# A Minibinder at the Surface of a Putative Pre-16S rRNA Nuclease

The starting design was a 65-residue helical minibinder, modelled against the strands, loops and helices of a putative pre-16S rRNA nuclease from Candidatus Azambacteria.

Target sequence: MKYLGIDYGEKRIGIAVSDDNGMIAFPHATIENISSTLAEIKKICDAEKPVQIVIGMPMLIGEVSPFMRTIRMFGDALARFVQIPVVYENEIFTTKMATRDGAKKNTLDQSSAALILQSWIDRNRKKE

Starting binder: SIKEFLKKAVKIASRVDPAMYEYFKKLLKKSKYVTWEQLERAVKKFSPEFREVYRKAFKEYKEEQ

A model of the two together, with the target as the first chain:
Amino acid sequence: MKYLGIDYGEKRIGIAVSDDNGMIAFPHATIENISSTLAEIKKICDAEKPVQIVIGMPMLIGEVSPFMRTIRMFGDALARFVQIPVVYENEIFTTKMATRDGAKKNTLDQSSAALILQSWIDRNRKKE
Amino acid sequence: SIKEFLKKAVKIASRVDPAMYEYFKKLLKKSKYVTWEQLERAVKKFSPEFREVYRKAFKEYKEEQ
């Protein structure tokens, strides 16, 4: 079973896909965050056929930020659009954190998505 | 071994990018499930920075073989 990981950013979105056994996440693509974004993600979903989408959620101490609401709105729209359930993975190393430190853009998007997805896999597969 | 390669990738990534560092640490913990074919396929899609860490780690790994 494949899983899809997403690192949502205001300008770009990082995508990761797991192997066929859902054990190892790999960086897959970086796409622009524009009006066609949902359609581009659907193309990836049609090709890879994931059974679960995991979206990174940058958590601050007990706070709900406007950006967190934006991510949740995006996730809800995506789930309806592709008909694949979405869950949120709390993350410490997000695109926002790496961008503040001046980290490389490409590494932040795809690699962050892979880290988000791998963290979710490790938490859920170990329980089984 | 992939385990020895991943140890070098973790060390190098620790000086480059926190997300990359944590990613390679997770792969190291699952090294028995990681294949060279998976890594080579993924590396072609990596950012230039991610590929450079891979290249340096592989160079150090080869020099110890």
């Amino acid at each position: 079973m494949k899983y899809l990981g997403i690192d949502y950013g205001e300008k770009r979105i990082g995508i990761a896909v797991s192997d066929d056994n859902g054990m190892i996440a790999f960086p897959h693509a970086t796409i622009e965050n524009i009006s066609s974004t949902l359609a581009e993600i659907k193309k990836i979903c049609d090709a890879e056929k994931p059974v679960q989408i995991v979206i990174g959620m940058p958590m601050l101490i007990g706070e709900v930020s406007p950006f967190m609401r934006t991510i949740r709105m995006f996730g809800d729209a995506l789930a309806r659009f592709v008909q694949i359930p979405v869950v949120y993975e709390n993350e410490i190393f997000t695109t926002k954190m790496a961008t503040r430190d001046g980290a490389k853009k490409n590494t932040l998007d795809q690699s962050s998505a892979a880290l988000i997805l791998q963290s979710w896999i490790d938490r859920n597969r170990k329980k089984e | 071994s992939i385990k020895e390669f991943l140890k070098k990738a973790v060390k190098i990534a620790s000086r480059v990018d926190p997300a990359m560092y944590e990613y390679f640490k997770k792969l190291l913990k699952k090294s028995k499930y990681v294949t060279w074919e998976q890594l080579e396929r993924a590396v072609k899609k990596f950012s230039p920075e991610f590929r450079e860490v891979y290249r340096k780690a592989f160079k150090e790994y080869k020099e110890e073989q």

On binder helix 2, E22, Y23 and K26 gathered around target L115. Binder Y23 and K30 hydrogen-bonded to the backbone of target A25 and M23, respectively, and both K26 and K30 formed salt bridges with target D122. Binder helix 3 lay against target F26 and H28, while helix 4 reached target T107 and S111.

All structures and changes in binding were predicted by computation, and none was checked experimentally. Each candidate was made from, and compared with, the best binder so far, called the reference.

## 1. L27Y

L27Y ranked lower than the starting design. Binder L27 had only grazed target I24 and Q118, and the tyrosine variant could not be placed reliably. The larger ring may have fitted poorly, but the contacts did not establish a cause.

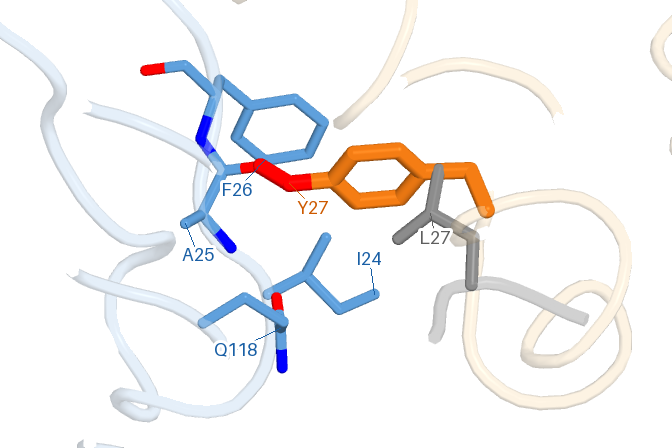
L27Y is shown near target I24, F26 and Q118, with the old side chain gray, the new one orange and target residues blue. Each close-up shows one of several predicted models, with close polar atoms joined by dashes; only those that persist from model to model count as bonds in the text.

## 2. Q38G

Q38G was strongly disfavored by the calculation. The glutamine on helix 3 had rested against target F26, and the variant had no dependable pose. Glycine offers no side chain and tends to loosen helices, so either effect could have contributed.

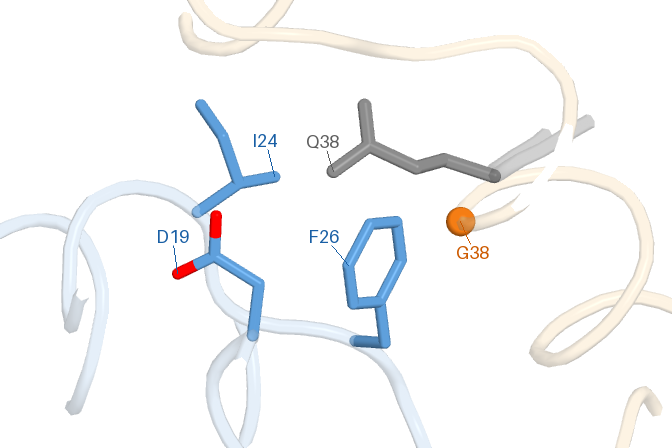
Q38G is shown with target D19, I24 and F26.

## 3. K26P

With K26P, computed binding went down sharply. The lysine had lain along target L115, Q118 and S119 and paired with D122. Proline lacks that reach and charge and probably distorted helix 2, although the variant's placement was uncertain.

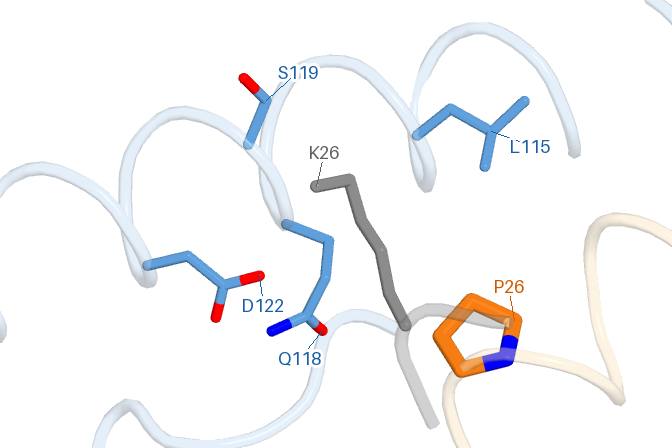
K26P is shown with target L115, Q118, S119 and D122.

## 4. L27P/F46L

L27P/F46L was far inferior by the score. Binder L27 had made only marginal contact, whereas loop residue F46 had covered target P27. No reliable complex emerged, and the effect of a proline in helix 2 could not be separated from that of losing the aromatic ring.

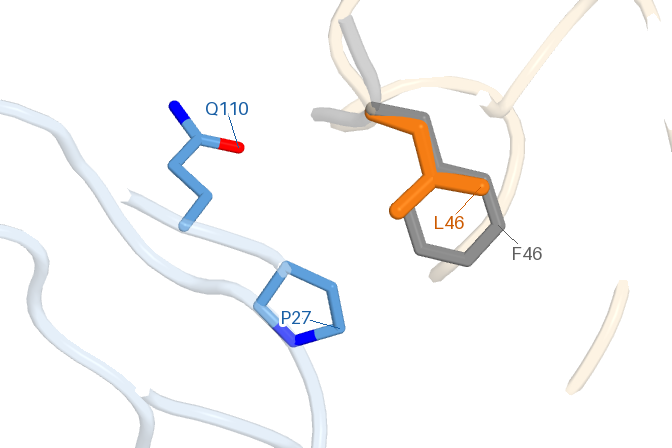
F46L, overlaid on the earlier pose, is shown with target P27 and Q110.

## 5. K30Y

K30Y was predicted to impair binding severely. The lysine had engaged both the backbone of target M23 and the carboxylate of target D122. The variant's position was unresolved, but a neutral tyrosine could not have kept the salt bridge.

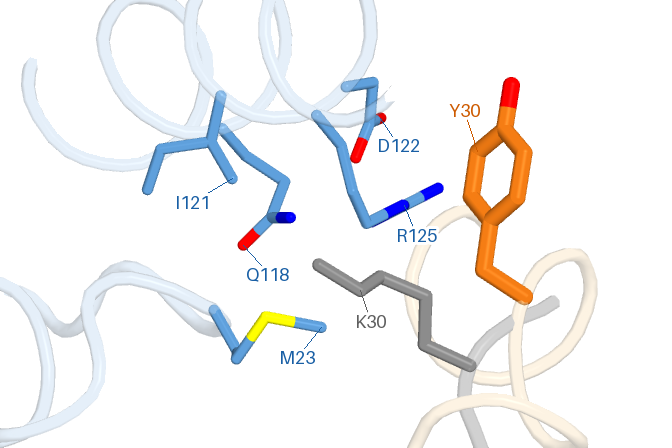
K30Y is shown with target M23, D122 and R125.

## 6. E22I/A42V

E22I/A42V ranked lower. Binder E22 had touched target L115, and binder A42 target F26. Both replacements were beta-branched, a shape that helices accommodate less readily, but with no trustworthy pose the cause remained open.

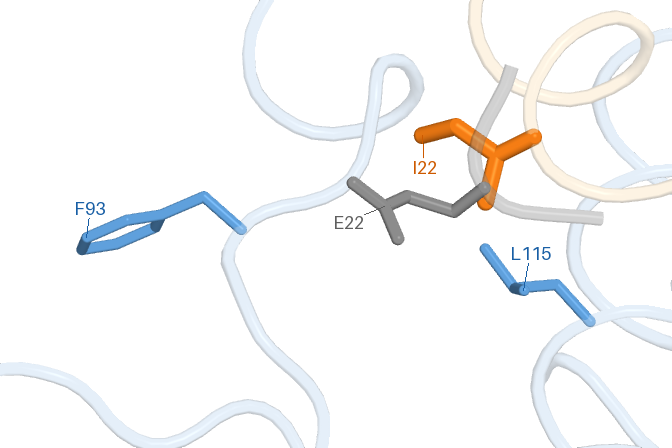
E22I is shown with target F93 and L115.

## 7. Q38E

Q38E left computed binding about unchanged and was not retained. Contact with target F26 gave way to a position near the like-charged target D19. The binder shifted: its K45 left target H28, its D17 and A19 reached target S111, and its Y23 met target Q118. These gains may have offset the losses.

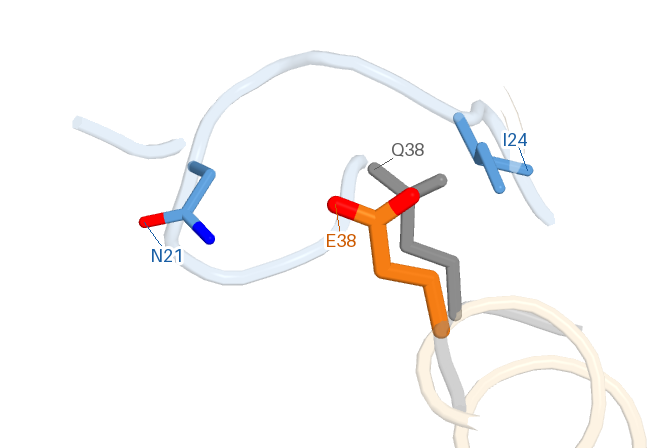
Q38E is shown near target N21 and I24, with the old binder overlaid on the new pose.

## 8. K30D

K30D was disfavored by the calculation. It put an acid in place of the lysine that had paired with target D122. Repulsion was plausible, but no well-defined complex was available to show it.

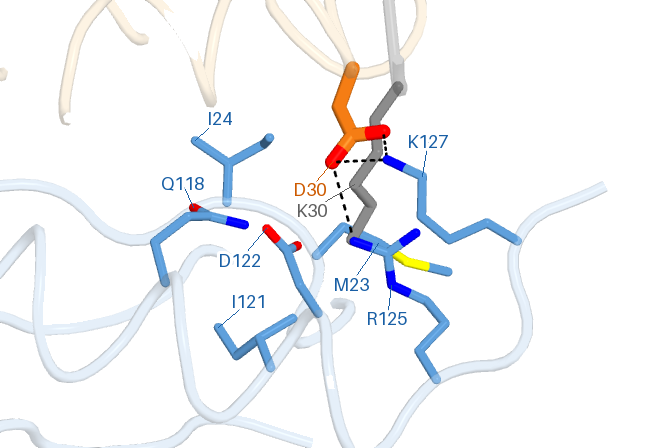
K30D is shown with target M23, D122, R125 and K127.

## 9. K30F

K30F was inferior by the score, leaving the starting design as the reference. This variant also lacked a credible pose. Phenylalanine, tyrosine and aspartate all removed the positive charge facing target D122, suggesting a shared cause, though not explaining why tyrosine fared worst.

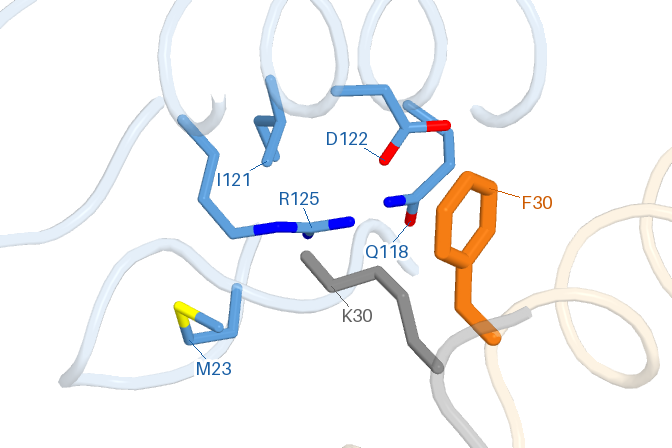
K30F is shown with target M23, I121 and D122.

## 10. F50E

F50E raised computed binding greatly and became the reference. The phenylalanine on helix 4 had simply leaned against target S111. Glutamate touched target P27 and hydrogen-bonded to Q110 and S111, including the serine's backbone. Binder A19 also gained contact with target S111 and S112, and binder M20 with target L108. This polar patch apparently suited a hydrogen-bond acceptor better than an aromatic ring.

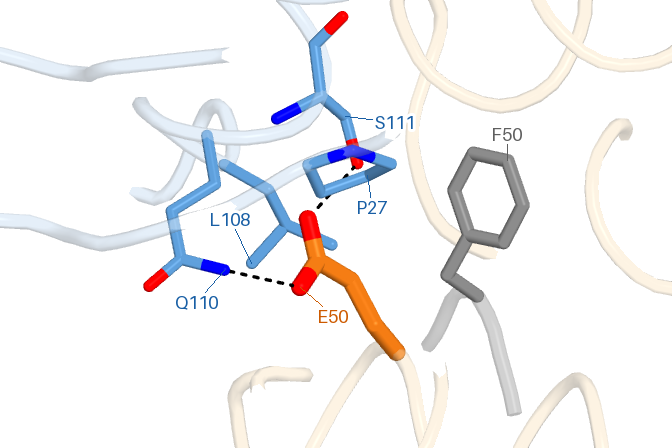
F50E is shown with target P27, Q110 and S111.

## 11. Y21L/E50N

Y21L/E50N ranked far lower. Binder Y21 had made no persistent target contact, whereas E50 had held target Q110 and S111. Exchanging the carboxylate for a shorter, neutral amide was a likely cause, but the pose was uncertain and an effect of Y21L on the fold could not be excluded.

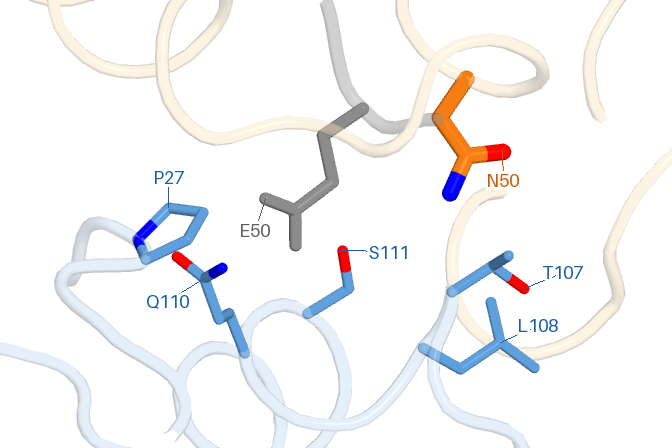
E50N is shown with target P27, Q110 and S111.

## 12. D17L

D17L was predicted to weaken binding greatly. This loop aspartate had contacted target T107 and L108 and hydrogen-bonded to the L108 backbone. Leucine made no lasting contact, and binder A19 and M20 lost their hold on target S111, S112 and L108. The aspartate probably helped seat the start of helix 2.

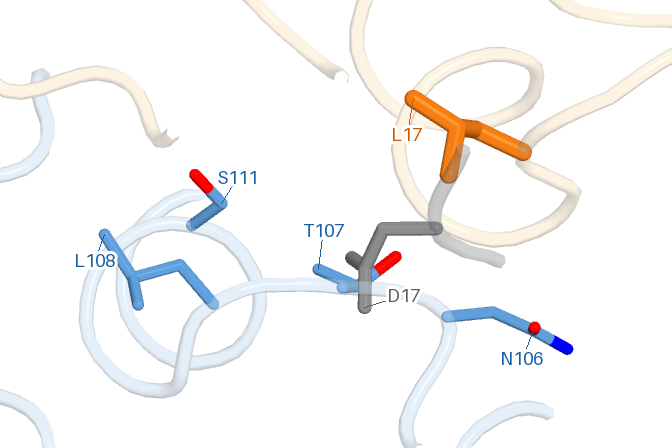
D17L is shown with target T107, L108 and S111.

## 13. A19I/K26M

A19I/K26M was superior by the score, and both substitutions were carried forward. Isoleucine kept alanine's contacts with target S111 and S112, perhaps filling the space more fully. Methionine retained only target Q118, giving up the D122 salt bridge. Binder S47 gained target T107, while binder M20, Y23 and L27 lost some packing. The contacts did not clearly explain the gain, and neither substitution was tested alone.

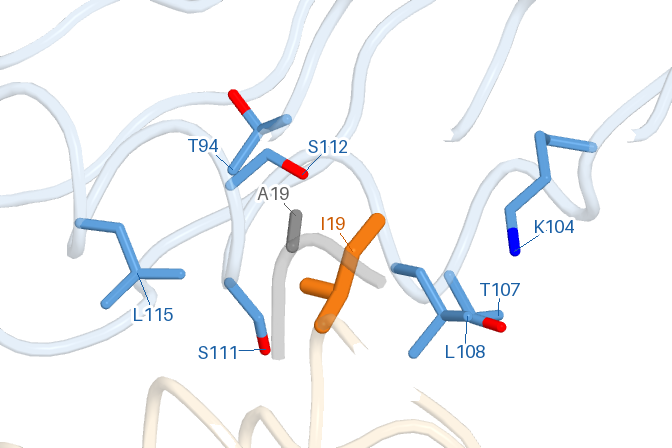
A19I is shown with target L108, S111 and S112.

## 14. D17Y/M26L

With D17Y/M26L, computed binding fell steeply. Binder L26 added target L115 to its Q118 contact, and binder L27 and K30 regained interactions with target I24 and M23. Tyrosine, however, lost the aspartate's contact with target L108. The resemblance to D17L pointed to position 17, without clearing M26L.

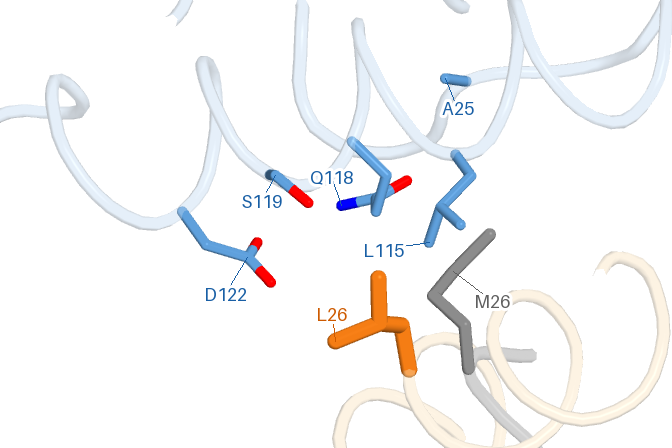
M26L is shown with target L115, Q118 and D122.

## 15. Q38M

Q38M was favored by the calculation and entered the reference. Methionine kept the contact with target F26 and extended to target D19. Binder R41 formed a salt bridge with target D20, and binder M20 and E22 met target L108 and M97, respectively, although binder S47 left target T107. A flexible, nonpolar chain plausibly suited the aromatic ring while bringing no negative charge to the acidic loop.

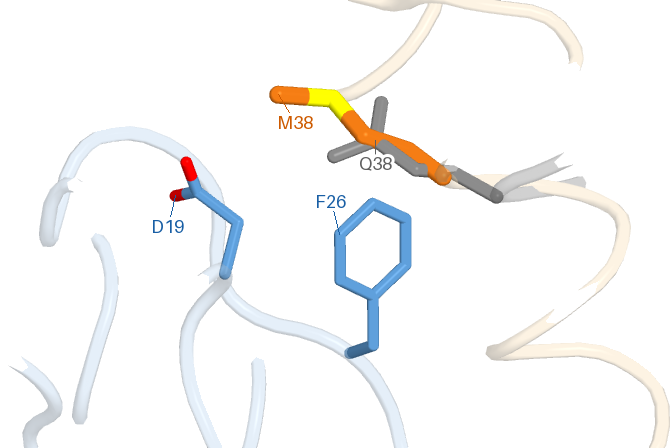
Q38M is shown with target D19 and F26.

## 16. Y33H/K45R

Y33H/K45R ranked about level with the reference and was not adopted. Histidine still lay against target M23 and I24, and arginine preserved both the contact with target H28 and the backbone hydrogen bond to target Q110. Packing elsewhere changed around target T107 and L108, with no evident net benefit.

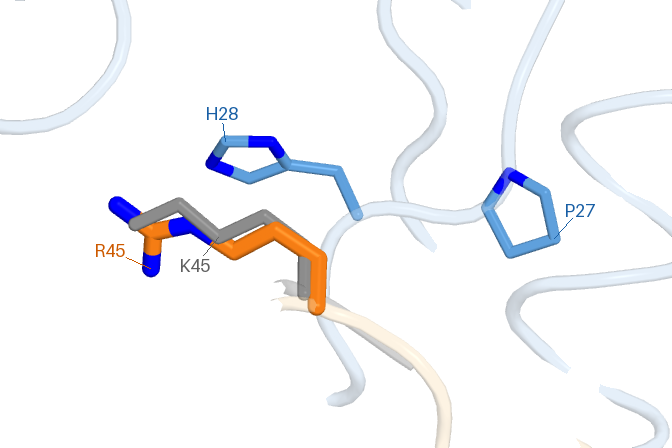
K45R is shown with target P27 and H28.

## 17. I19W/M38D

I19W/M38D was heavily disfavored. Tryptophan reached target F93 and L108 but left S111. Aspartate still touched target F26, yet sat near the negative charge of target D19, and the bridge from binder R41 to target D20 disappeared. Repulsion may have contributed, although Q38E had been tolerated in a shifted pose, and the bulk of tryptophan could also have mattered.

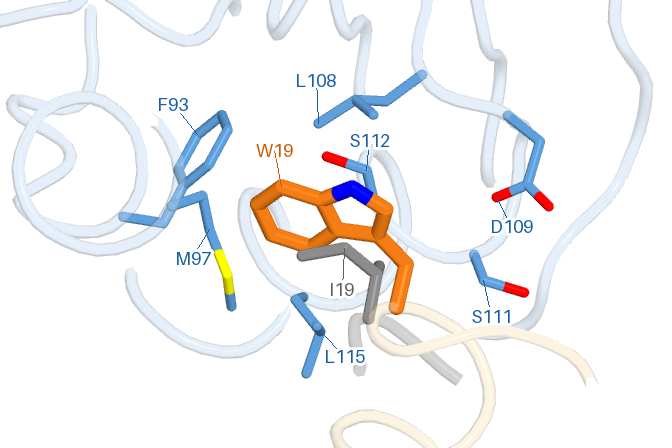
I19W is shown with target F93, M97, L108 and S112.

## 18. I19V/K30N

I19V/K30N ranked far below the reference. The smaller valine touched target L108 in place of M97. Asparagine hydrogen-bonded to target R125 but gave up target Q118 and the D122 salt bridge, and binder M20, R41 and E50 also lost contacts. The result agreed with earlier substitutions of binder K30, though valine may have shared responsibility.

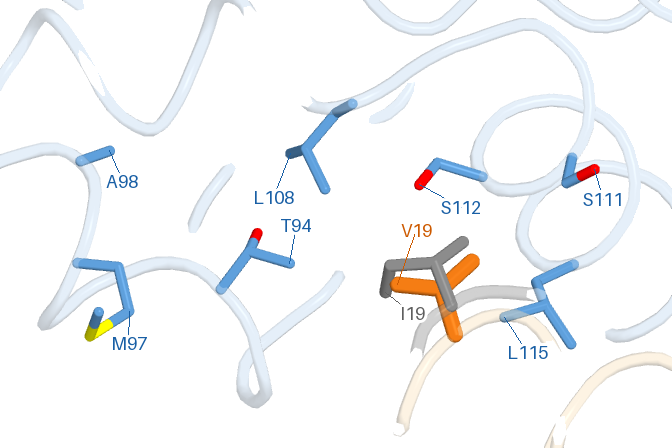
I19V is shown with target M97, L108, S111 and S112.

## The resulting design and the target's preferences

Candidate 15, carrying A19I/K26M/Q38M/F50E, was the best overall. It ranked far above the start and had a confidently predicted interface.

Final binder: SIKEFLKKAVKIASRVDPIMYEYFKMLLKKSKYVTWEMLERAVKKFSPEEREVYRKAFKEYKEEQ

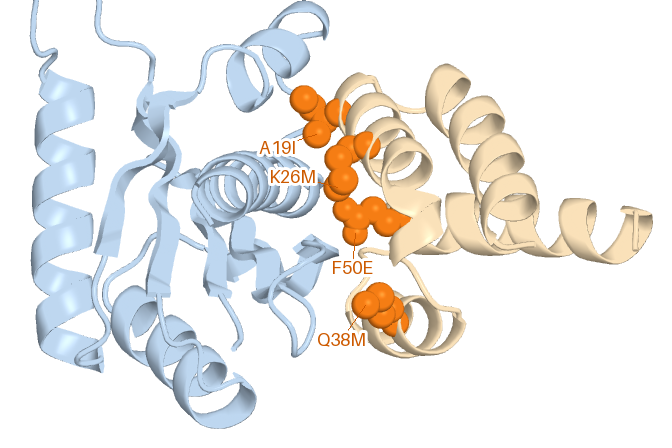
The final complex is shown with the target pale blue, the binder pale orange and the side chains changed from the start as orange spheres.

The predictions favored acidic binder residues beside the target stretch from T107 to S111: glutamate at position 50 to accept hydrogen bonds, and aspartate at 17 against target L108. They also favored lysine at 30, opposite target D122, and methionine at 38, against target F26. Isoleucine at 19 and methionine at 26 were favored as a pair. Binder Y23, never varied, joined a hydrogen bond to the target A25 backbone with packing against target P27, A114 and L115, while binder R41 paired with target D20.

The calculations argued against large hydrophobic residues at binder positions 17 and 50, replacement of K30, and glycine or proline at the helical sites tested. Acids at 38 brought no predicted gain. Overall, the modelled surface favored nonpolar side chains of moderate size for packing, with charged groups kept at the polar anchor points.